How does an antibody grip a helical surface where greasy side chains lie right beside acidic ones? Covering leucine, valine and tryptophan is usually favorable, but a carboxylate that loses its water needs a polar partner in return. That is the problem posed by this site on a TerB family tellurite resistance protein from Myxococcota.

The target sequence is: MSYHRAVTFDDLEEGERIALMGLVRLMVHVDGEFSREEVQALSGLARDLGAARFWASMSEVQTMEVGDLTAIVGEVARPEIREWMYGVLLGIAAVDGIADGESELLGWLMDAWSLGD

The starting antibody Fv is: VH: DVQLQESGPSLVKPSQTLSLTCSVTGDSVTRGMWSWIRKFPGNRLEYMGYVFVGGLTAYNPSLKSRISITRDTSKNQYYLDLNSVTTEDTATYYCANLGRDYWGQGTLVTVSA VL: DIVLTQSPATLSVTPGNSVSLSCRASQSVSDNLHWYQQKSHESPRLLIKYASTLQSGIPSRFRGRGRGTRFRLSINSVETEDFGMYFCQQDKSWPYTFGGGTKLEIK

Modelled complex:
Amino acid sequence: MSYHRAVTFDDLEEGERIALMGLVRLMVHVDGEFSREEVQALSGLARDLGAARFWASMSEVQTMEVGDLTAIVGEVARPEIREWMYGVLLGIAAVDGIADGESELLGWLMDAWSLGD
Amino acid sequence: DVQLQESGPSLVKPSQTLSLTCSVTGDSVTRGMWSWIRKFPGNRLEYMGYVFVGGLTAYNPSLKSRISITRDTSKNQYYLDLNSVTTEDTATYYCANLGRDYWGQGTLVTVSA
Amino acid sequence: DIVLTQSPATLSVTPGNSVSLSCRASQSVSDNLHWYQQKSHESPRLLIKYASTLQSGIPSRFRGRGRGTRFRLSINSVETEDFGMYFCQQDKSWPYTFGGGTKLEIK
């Protein structure tokens, strides 16, 4: 059996926080708008990570271009953080059925982080 | 094997819209970043823009009000529309996926009255 | 926009000799700098990814180095098949840009 520790915002390196916030922003963008259920899931994540810092960090990524976010995602190196982030994003996407754009983004992320191997 | 093939007119009149198609075989346009790049006379390359997963786009600011890049996932194609062309838009146009080093053969488009 | 300045614009070399091509960025691109070769009537081809990673199928006589703002592409013992255009390209910051190119030609 493996031990799984709850991840907080302080457990993430700065680049990892920006990658998480950027991926959440990309997911909203490819879906158009988050459903009520997805907003609730996102609010739960924010509470679990530390809501004040989560929402402050979200504002940092609002001005970044899509390509710049993908470069930062590529810089996330720690396997356990990759797996955790993928699981978080999948969980948000799946609350009311995964949209096509969300599926494409998750597929891209799986390839970028070699998670399907 | 992956192949990218540009198609469209080779001659366009000023003020018209340049429309090109990239047909992709061997990989899916849903995977990664699919771009249009052009090479001017004199060998200058310009990255024009891309379409990414979910249909997300980014356009070079030098072209922003004139450029549109779209895709059709059922046909596995993506497209360039460049509005209001001038003779300065004469170039060889490439479709490309730089992350995977896919390039089309390029198509010369001449803008001339 | 990040400007990539390549020098020299033209480099004449006798086959068998070695050369070095320069690419300078107007601001740091970290290692997000890639090298392409384009021969006459061909599409560009990726030689070096992330400043120094030689791509599969590219001869080992090609070598890239650099980080930040200054990058070089070296070709040891130039072969006749190496003549053509060489471009650096950055994808650190949007819009992505190419250098102006270096033409490698026979002396």

Binder residues are labelled heavy or light and numbered sequentially along each chain. Each step is compared with the parent, the best design up to that point. All structures and changes in binding here are computed, and none has been checked by measurement.

At the start, heavy Phe52, Val53 and Leu56 in CDR-H2 cover the target's hydrophobic patch. Target Glu104 meets heavy Arg71 and the backbone of heavy Gly54, while target Asp111 pairs with heavy Arg31.

Upon changing heavy threonine 57 to valine and light lysine 92 to arginine, the complex is predicted to form more readily. In CDR-L3, light Lys92 only grazes target Glu75, whereas arginine forms a salt bridge with it. Heavy position 57 goes from no lasting contact to brushing target Val66. The bridge seems the likelier contributor, though neither substitution is tested alone. Both carry forward.

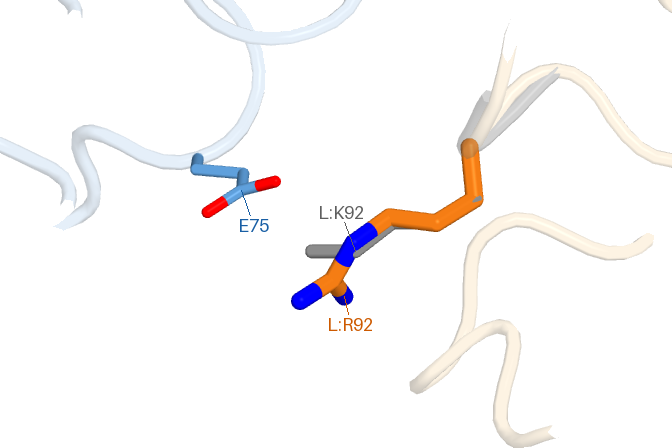
Light lysine 92 to arginine beside target Glu75, with the old binder overlaid on the new pose, the old side chain gray, the new one orange and the target blue. Dashes in these pictures mark polar contacts in a single prediction; a bond that most other predictions lack is treated as absent in the text.

If the binder is given heavy arginine 31 to isoleucine and heavy glycine 32 to valine, it is expected to bind far worse. In the parent, these CDR-H1 residues make a salt bridge to target Asp111 and skim target Trp108, respectively. The variant has no reliable modelled placement, so its contacts are unknown. Lost charge or crowding where the glycine sat could be responsible.

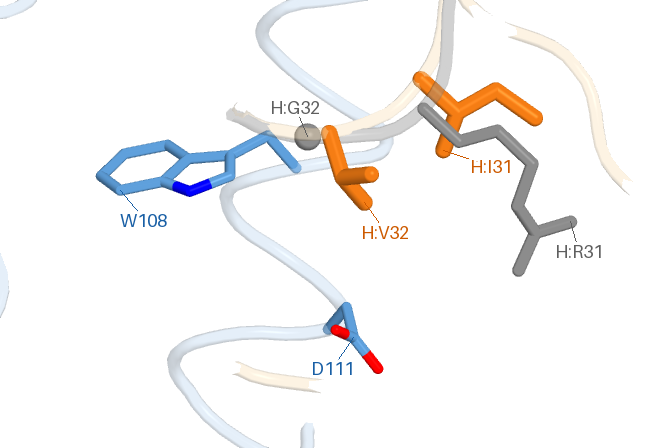
Heavy arginine 31 to isoleucine and glycine 32 to valine, with target Trp108 and Asp111.

With heavy tyrosine 50 to serine and heavy glycine 54 to serine, predicted affinity moves sharply downward. The parent's tyrosine hydrogen-bonds to target Thr70, and its glycine backbone to target Glu104. No dependable pose emerges for the variant. Serine may be too short to replace the ring, or may disturb the turn at the glycine.

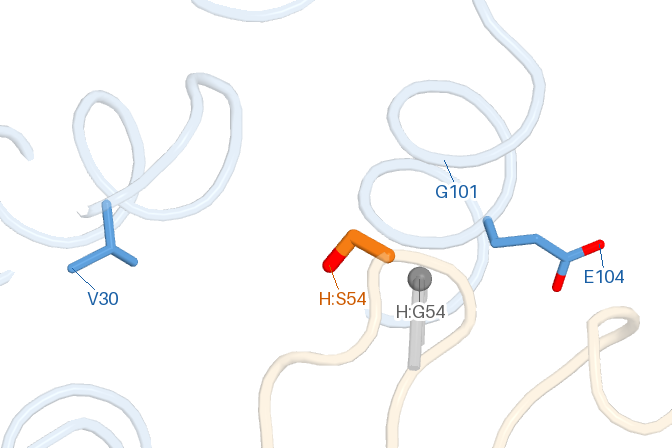
Heavy glycine 54 to serine near target Val30, Gly101 and Glu104.

The next step is heavy phenylalanine 52 to valine: predicted binding is far down against the parent. The phenyl ring rests against target Thr70, Leu105 and Trp108, and this substitution alone leaves the binder without a convincing pose. Valine is hydrophobic too, so the ring's reach and flat face are probably what count.

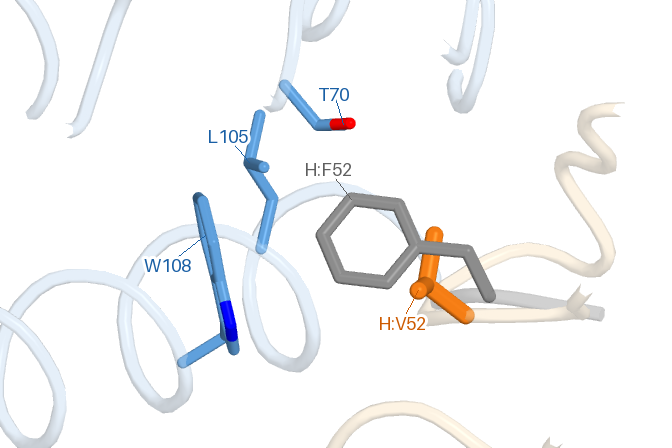
Heavy phenylalanine 52 to valine, overlaid on the parent's pose, with target Thr70, Leu105 and Trp108.

Upon changing heavy phenylalanine 52 to tryptophan and heavy glycine 54 to asparagine, the complex is expected to form much less readily. The parent's ring packing and backbone bond to target Glu104 give way to an uncertain arrangement. The indole may be too large, or the loop may need glycine's flexibility, and this pair cannot separate the two.

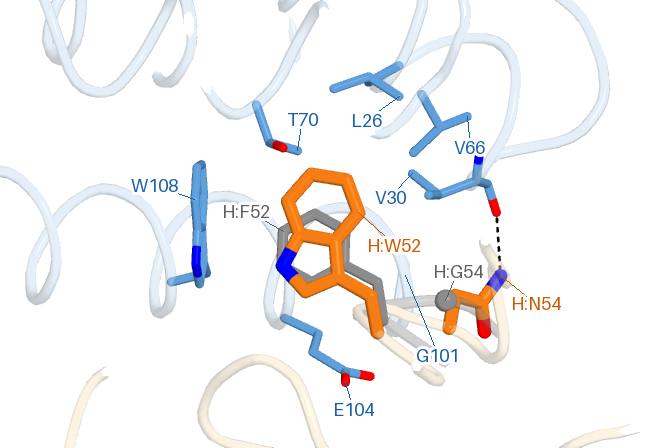
Heavy phenylalanine 52 to tryptophan and glycine 54 to asparagine, amid target residues including Val66, Thr70, Glu104 and Trp108.

Given heavy arginine 31 to isoleucine and light serine 93 to alanine, the binder is predicted to bind far worse, and it cannot be placed with confidence. The serine has only a glancing contact with target Ala71, while the arginine pairs with target Asp111. Two poor variants now share this isoleucine, which casts suspicion on it without isolating it.

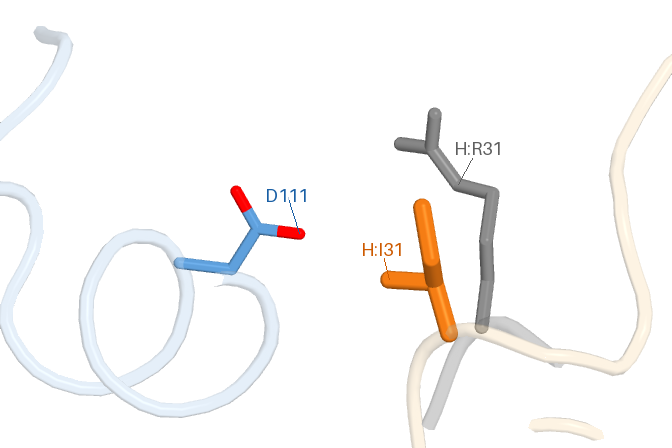
Heavy arginine 31 to isoleucine beside target Asp111.

With light serine 30 to asparagine and light serine 93 to lysine, computed affinity moves upward. Light position 30 in CDR-L1, previously without a steady partner, hydrogen-bonds to target Glu75. Light position 93 trades its faint touch on target Ala71 for a salt bridge with target Asp68. The longer side chains appear to reach acids that serine cannot.

Other contacts shift too. Heavy Tyr50 moves its hydrogen bond from target Thr70 to the backbone of target Gly67, and heavy Phe52 exchanges target Leu105 for Val66. Heavy Met33 eases off target Thr70, and light Trp94 settles against target Glu65. Both substitutions join the parent.

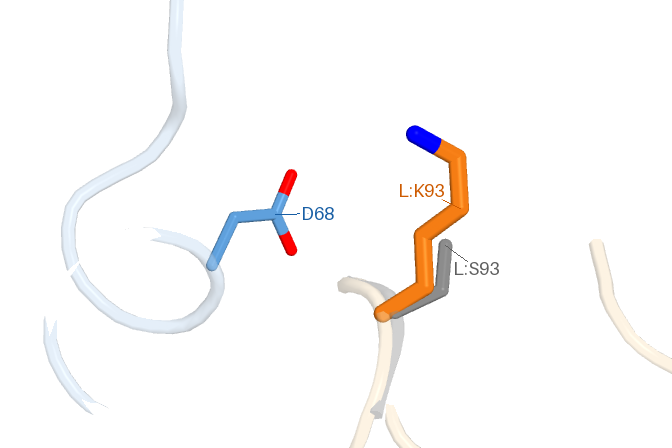
Light serine 93 to lysine beside target Asp68, with the old binder overlaid on the new pose.

Next comes heavy threonine 30 to arginine: predicted binding is down against the parent. Threonine lies against target Glu104, and arginine keeps that contact while adding a salt bridge, so the contacts do not explain the loss. Perhaps a glutamate already paired with heavy Arg71 offers too little to repay immobilizing another long, charged side chain.

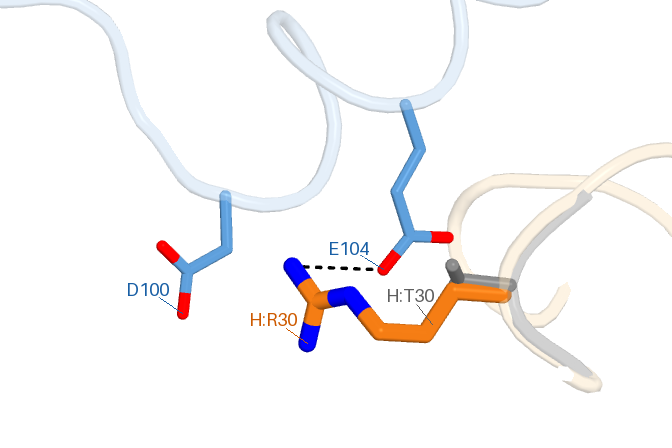
Heavy threonine 30 to arginine, with target Asp100 and Glu104.

Upon changing heavy glycine 54 to proline and light tyrosine 96 to phenylalanine, the modelled complex forms much less readily and has no trustworthy geometry. Proline restricts the backbone and lacks the amide hydrogen that glycine can offer target Glu104. That is a plausible cause, although the tyrosine, which skims target Gly67 and Thr70, also loses its hydroxyl.

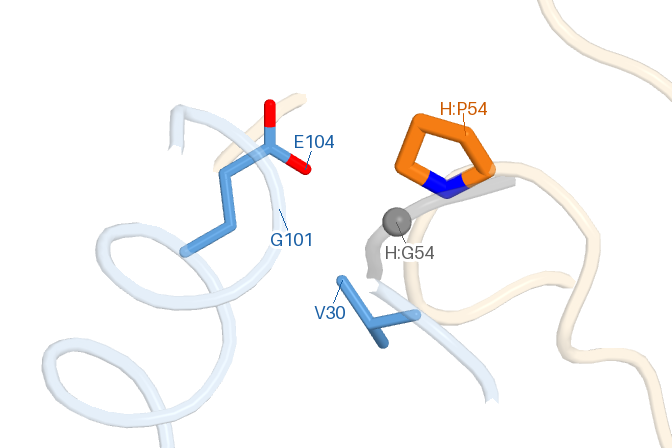
Heavy glycine 54 to proline near target Val30, Gly101 and Glu104.

If the binder receives light arginine 92 to asparagine and light lysine 93 to arginine, it is expected to bind far worse. The salt bridges to target Glu75 and Asp68 both disappear. The asparagine merely brushes target Ala71 and Glu75, and the new arginine only Ala71, suggesting that a positive charge also needs the right geometry. Nearby contacts rearrange, with heavy Met33 and Tyr50 returning to target Thr70, but evidently do not compensate.

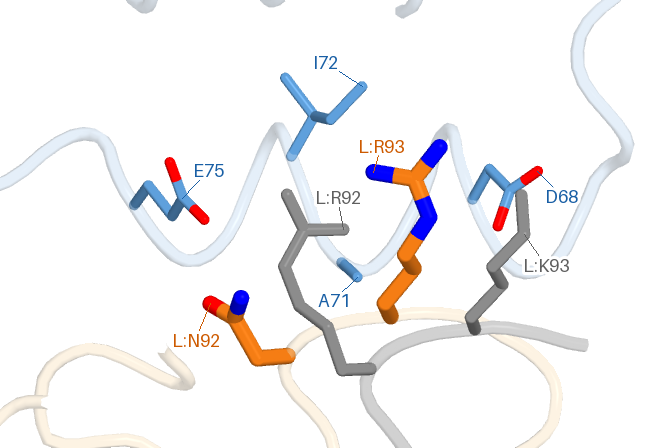
Light arginine 92 to asparagine and lysine 93 to arginine, with target Asp68, Ala71, Ile72 and Glu75.

With heavy tyrosine 50 to arginine and heavy phenylalanine 52 to alanine, predicted affinity drops steeply. Between them, the parent's rings cover target Val66, Thr70 and Trp108 and bond to the backbone of target Gly67. The variant finds no clear pose, probably because a charge and a methyl group make a poor cover for this largely nonpolar patch.

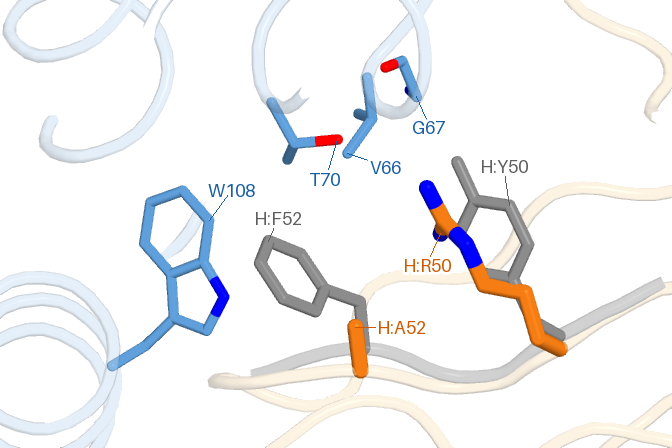
Heavy tyrosine 50 to arginine and phenylalanine 52 to alanine, overlaid on the parent's pose, with target Val66, Gly67, Thr70 and Trp108.

Now take heavy glycine 54 to proline with light lysine 93 to arginine: computed binding is far down, and the pose is unresolved. The parent uses these positions for the backbone bond to target Glu104 and the bridge to target Asp68. Each substitution has already appeared in a poor variant, so either could be at fault.

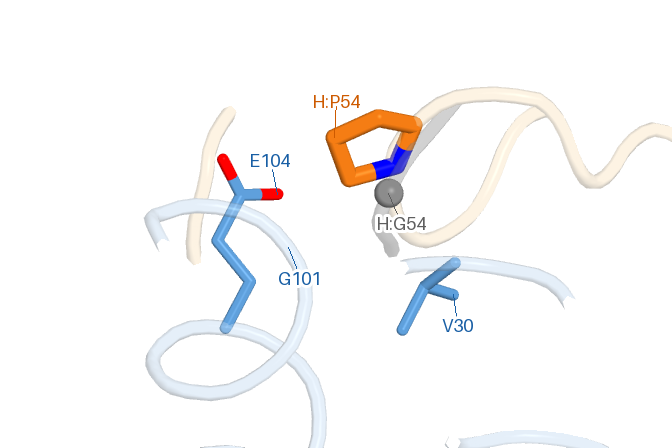
Heavy glycine 54 to proline, shown with target Val30, Gly101 and Glu104.

Upon changing heavy tyrosine 50 to tryptophan, the complex is predicted to form more readily. Tryptophan still presses against target Val66 but gives up the hydrogen bond to target Gly67. Meanwhile, light Tyr96 closes onto that glycine and hydrogen-bonds to target Thr70, and light Arg92 fits more snugly against target Glu75. The larger ring may therefore help indirectly, by changing how the light chain sits. This variant becomes the parent.

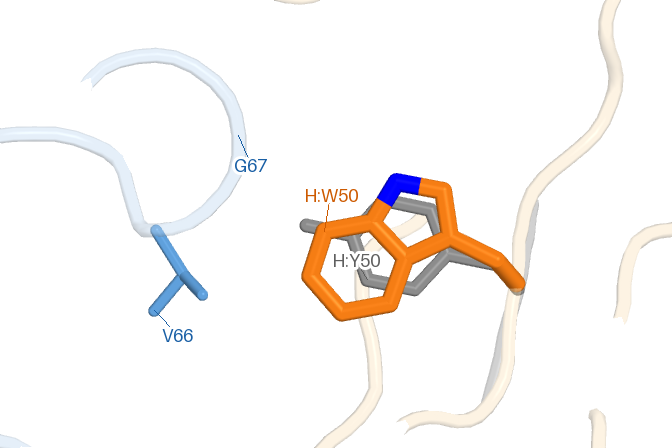
Heavy tyrosine 50 to tryptophan beside target Val66 and Gly67.

Given heavy threonine 30 to arginine and heavy methionine 33 to proline, the binder is predicted to bind worse. Arginine again adds a salt bridge to the existing contact with target Glu104, while proline loses methionine's slight touch on target Thr70. The result echoes the arginine alone, and proline's share is unclear.

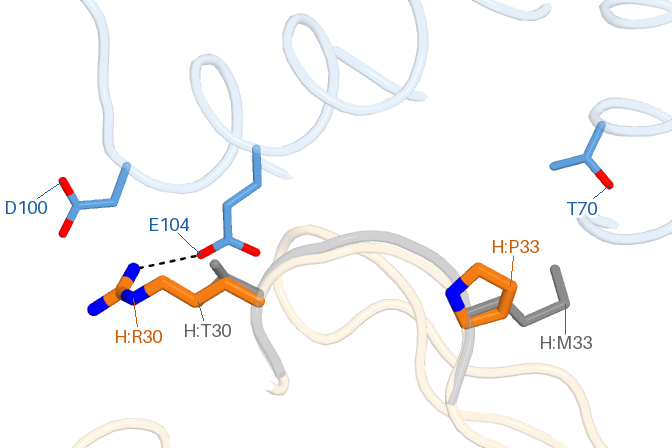
Heavy threonine 30 to arginine and methionine 33 to proline, with target Thr70, Asp100 and Glu104.

With light aspartate 91 to glutamate and light arginine 92 to threonine, expected affinity falls a long way. Light position 91 goes from grazing target Gly67 and Ala71 to grazing only the latter. Threonine just reaches target Asp68 and Ala71, and target Glu75 loses both its salt bridge and its hydrogen bond from light Asn30. Those losses plausibly outweigh the packing that heavy Met33 regains on target Thr70.

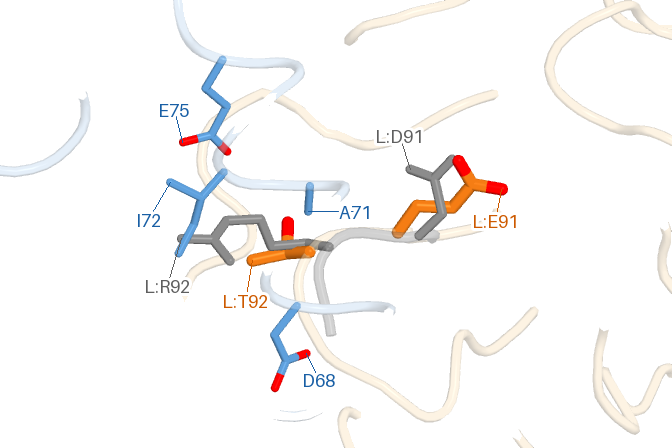
Light aspartate 91 to glutamate and arginine 92 to threonine, with target Asp68, Ala71, Ile72 and Glu75.

The best design overall carries heavy Trp50 and Val57 with light Asn30, Arg92 and Lys93. It is predicted to bind far better than the start, with a confidently modelled interface.

Its sequence is: VH: DVQLQESGPSLVKPSQTLSLTCSVTGDSVTRGMWSWIRKFPGNRLEYMGWVFVGGLVAYNPSLKSRISITRDTSKNQYYLDLNSVTTEDTATYYCANLGRDYWGQGTLVTVSA VL: DIVLTQSPATLSVTPGNSVSLSCRASQSVNDNLHWYQQKSHESPRLLIKYASTLQSGIPSRFRGRGRGTRFRLSINSVETEDFGMYFCQQDRKWPYTFGGGTKLEIK

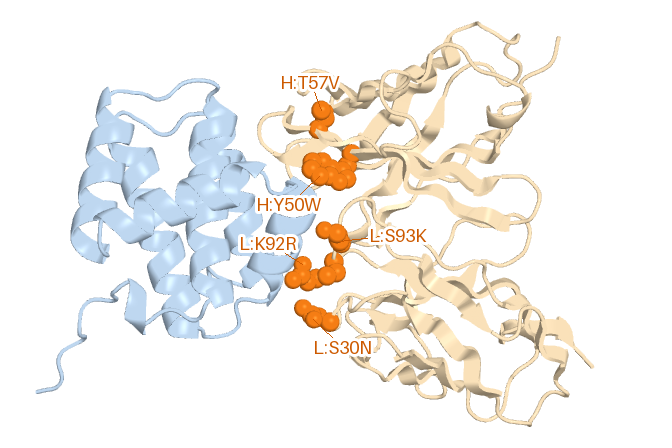
The whole final complex, with the target pale blue, the binder pale orange and side chains that differ from the start as orange spheres.

For this target, the predictions favor an aromatic center with well-placed partners for the surrounding acids. The center is tryptophan at heavy 50 and phenylalanine at heavy 52, covering target Val66, Thr70 and Trp108, with heavy Val53 and Leu56 on target Leu105 and Val30. Target Glu104 is served by heavy Thr30, Gly54 and Arg71. On the light chain, Arg92 and Asn30 suit target Glu75, Lys93 suits target Asp68, and Trp94 and Tyr96 add packing and hydrogen bonds. Heavy Arg31 looks worth keeping, although heavy Arg100 is the partner of target Asp111 in the final model.

The predictions argue most directly against shrinking heavy Phe52 or putting arginine at heavy 30, despite its extra salt bridge. They also disfavor every variant that replaces heavy Gly54, light Arg92 or light Lys93, though each of those comes with a second substitution. Positive charge appears most useful where it reaches an acid that still lacks a partner.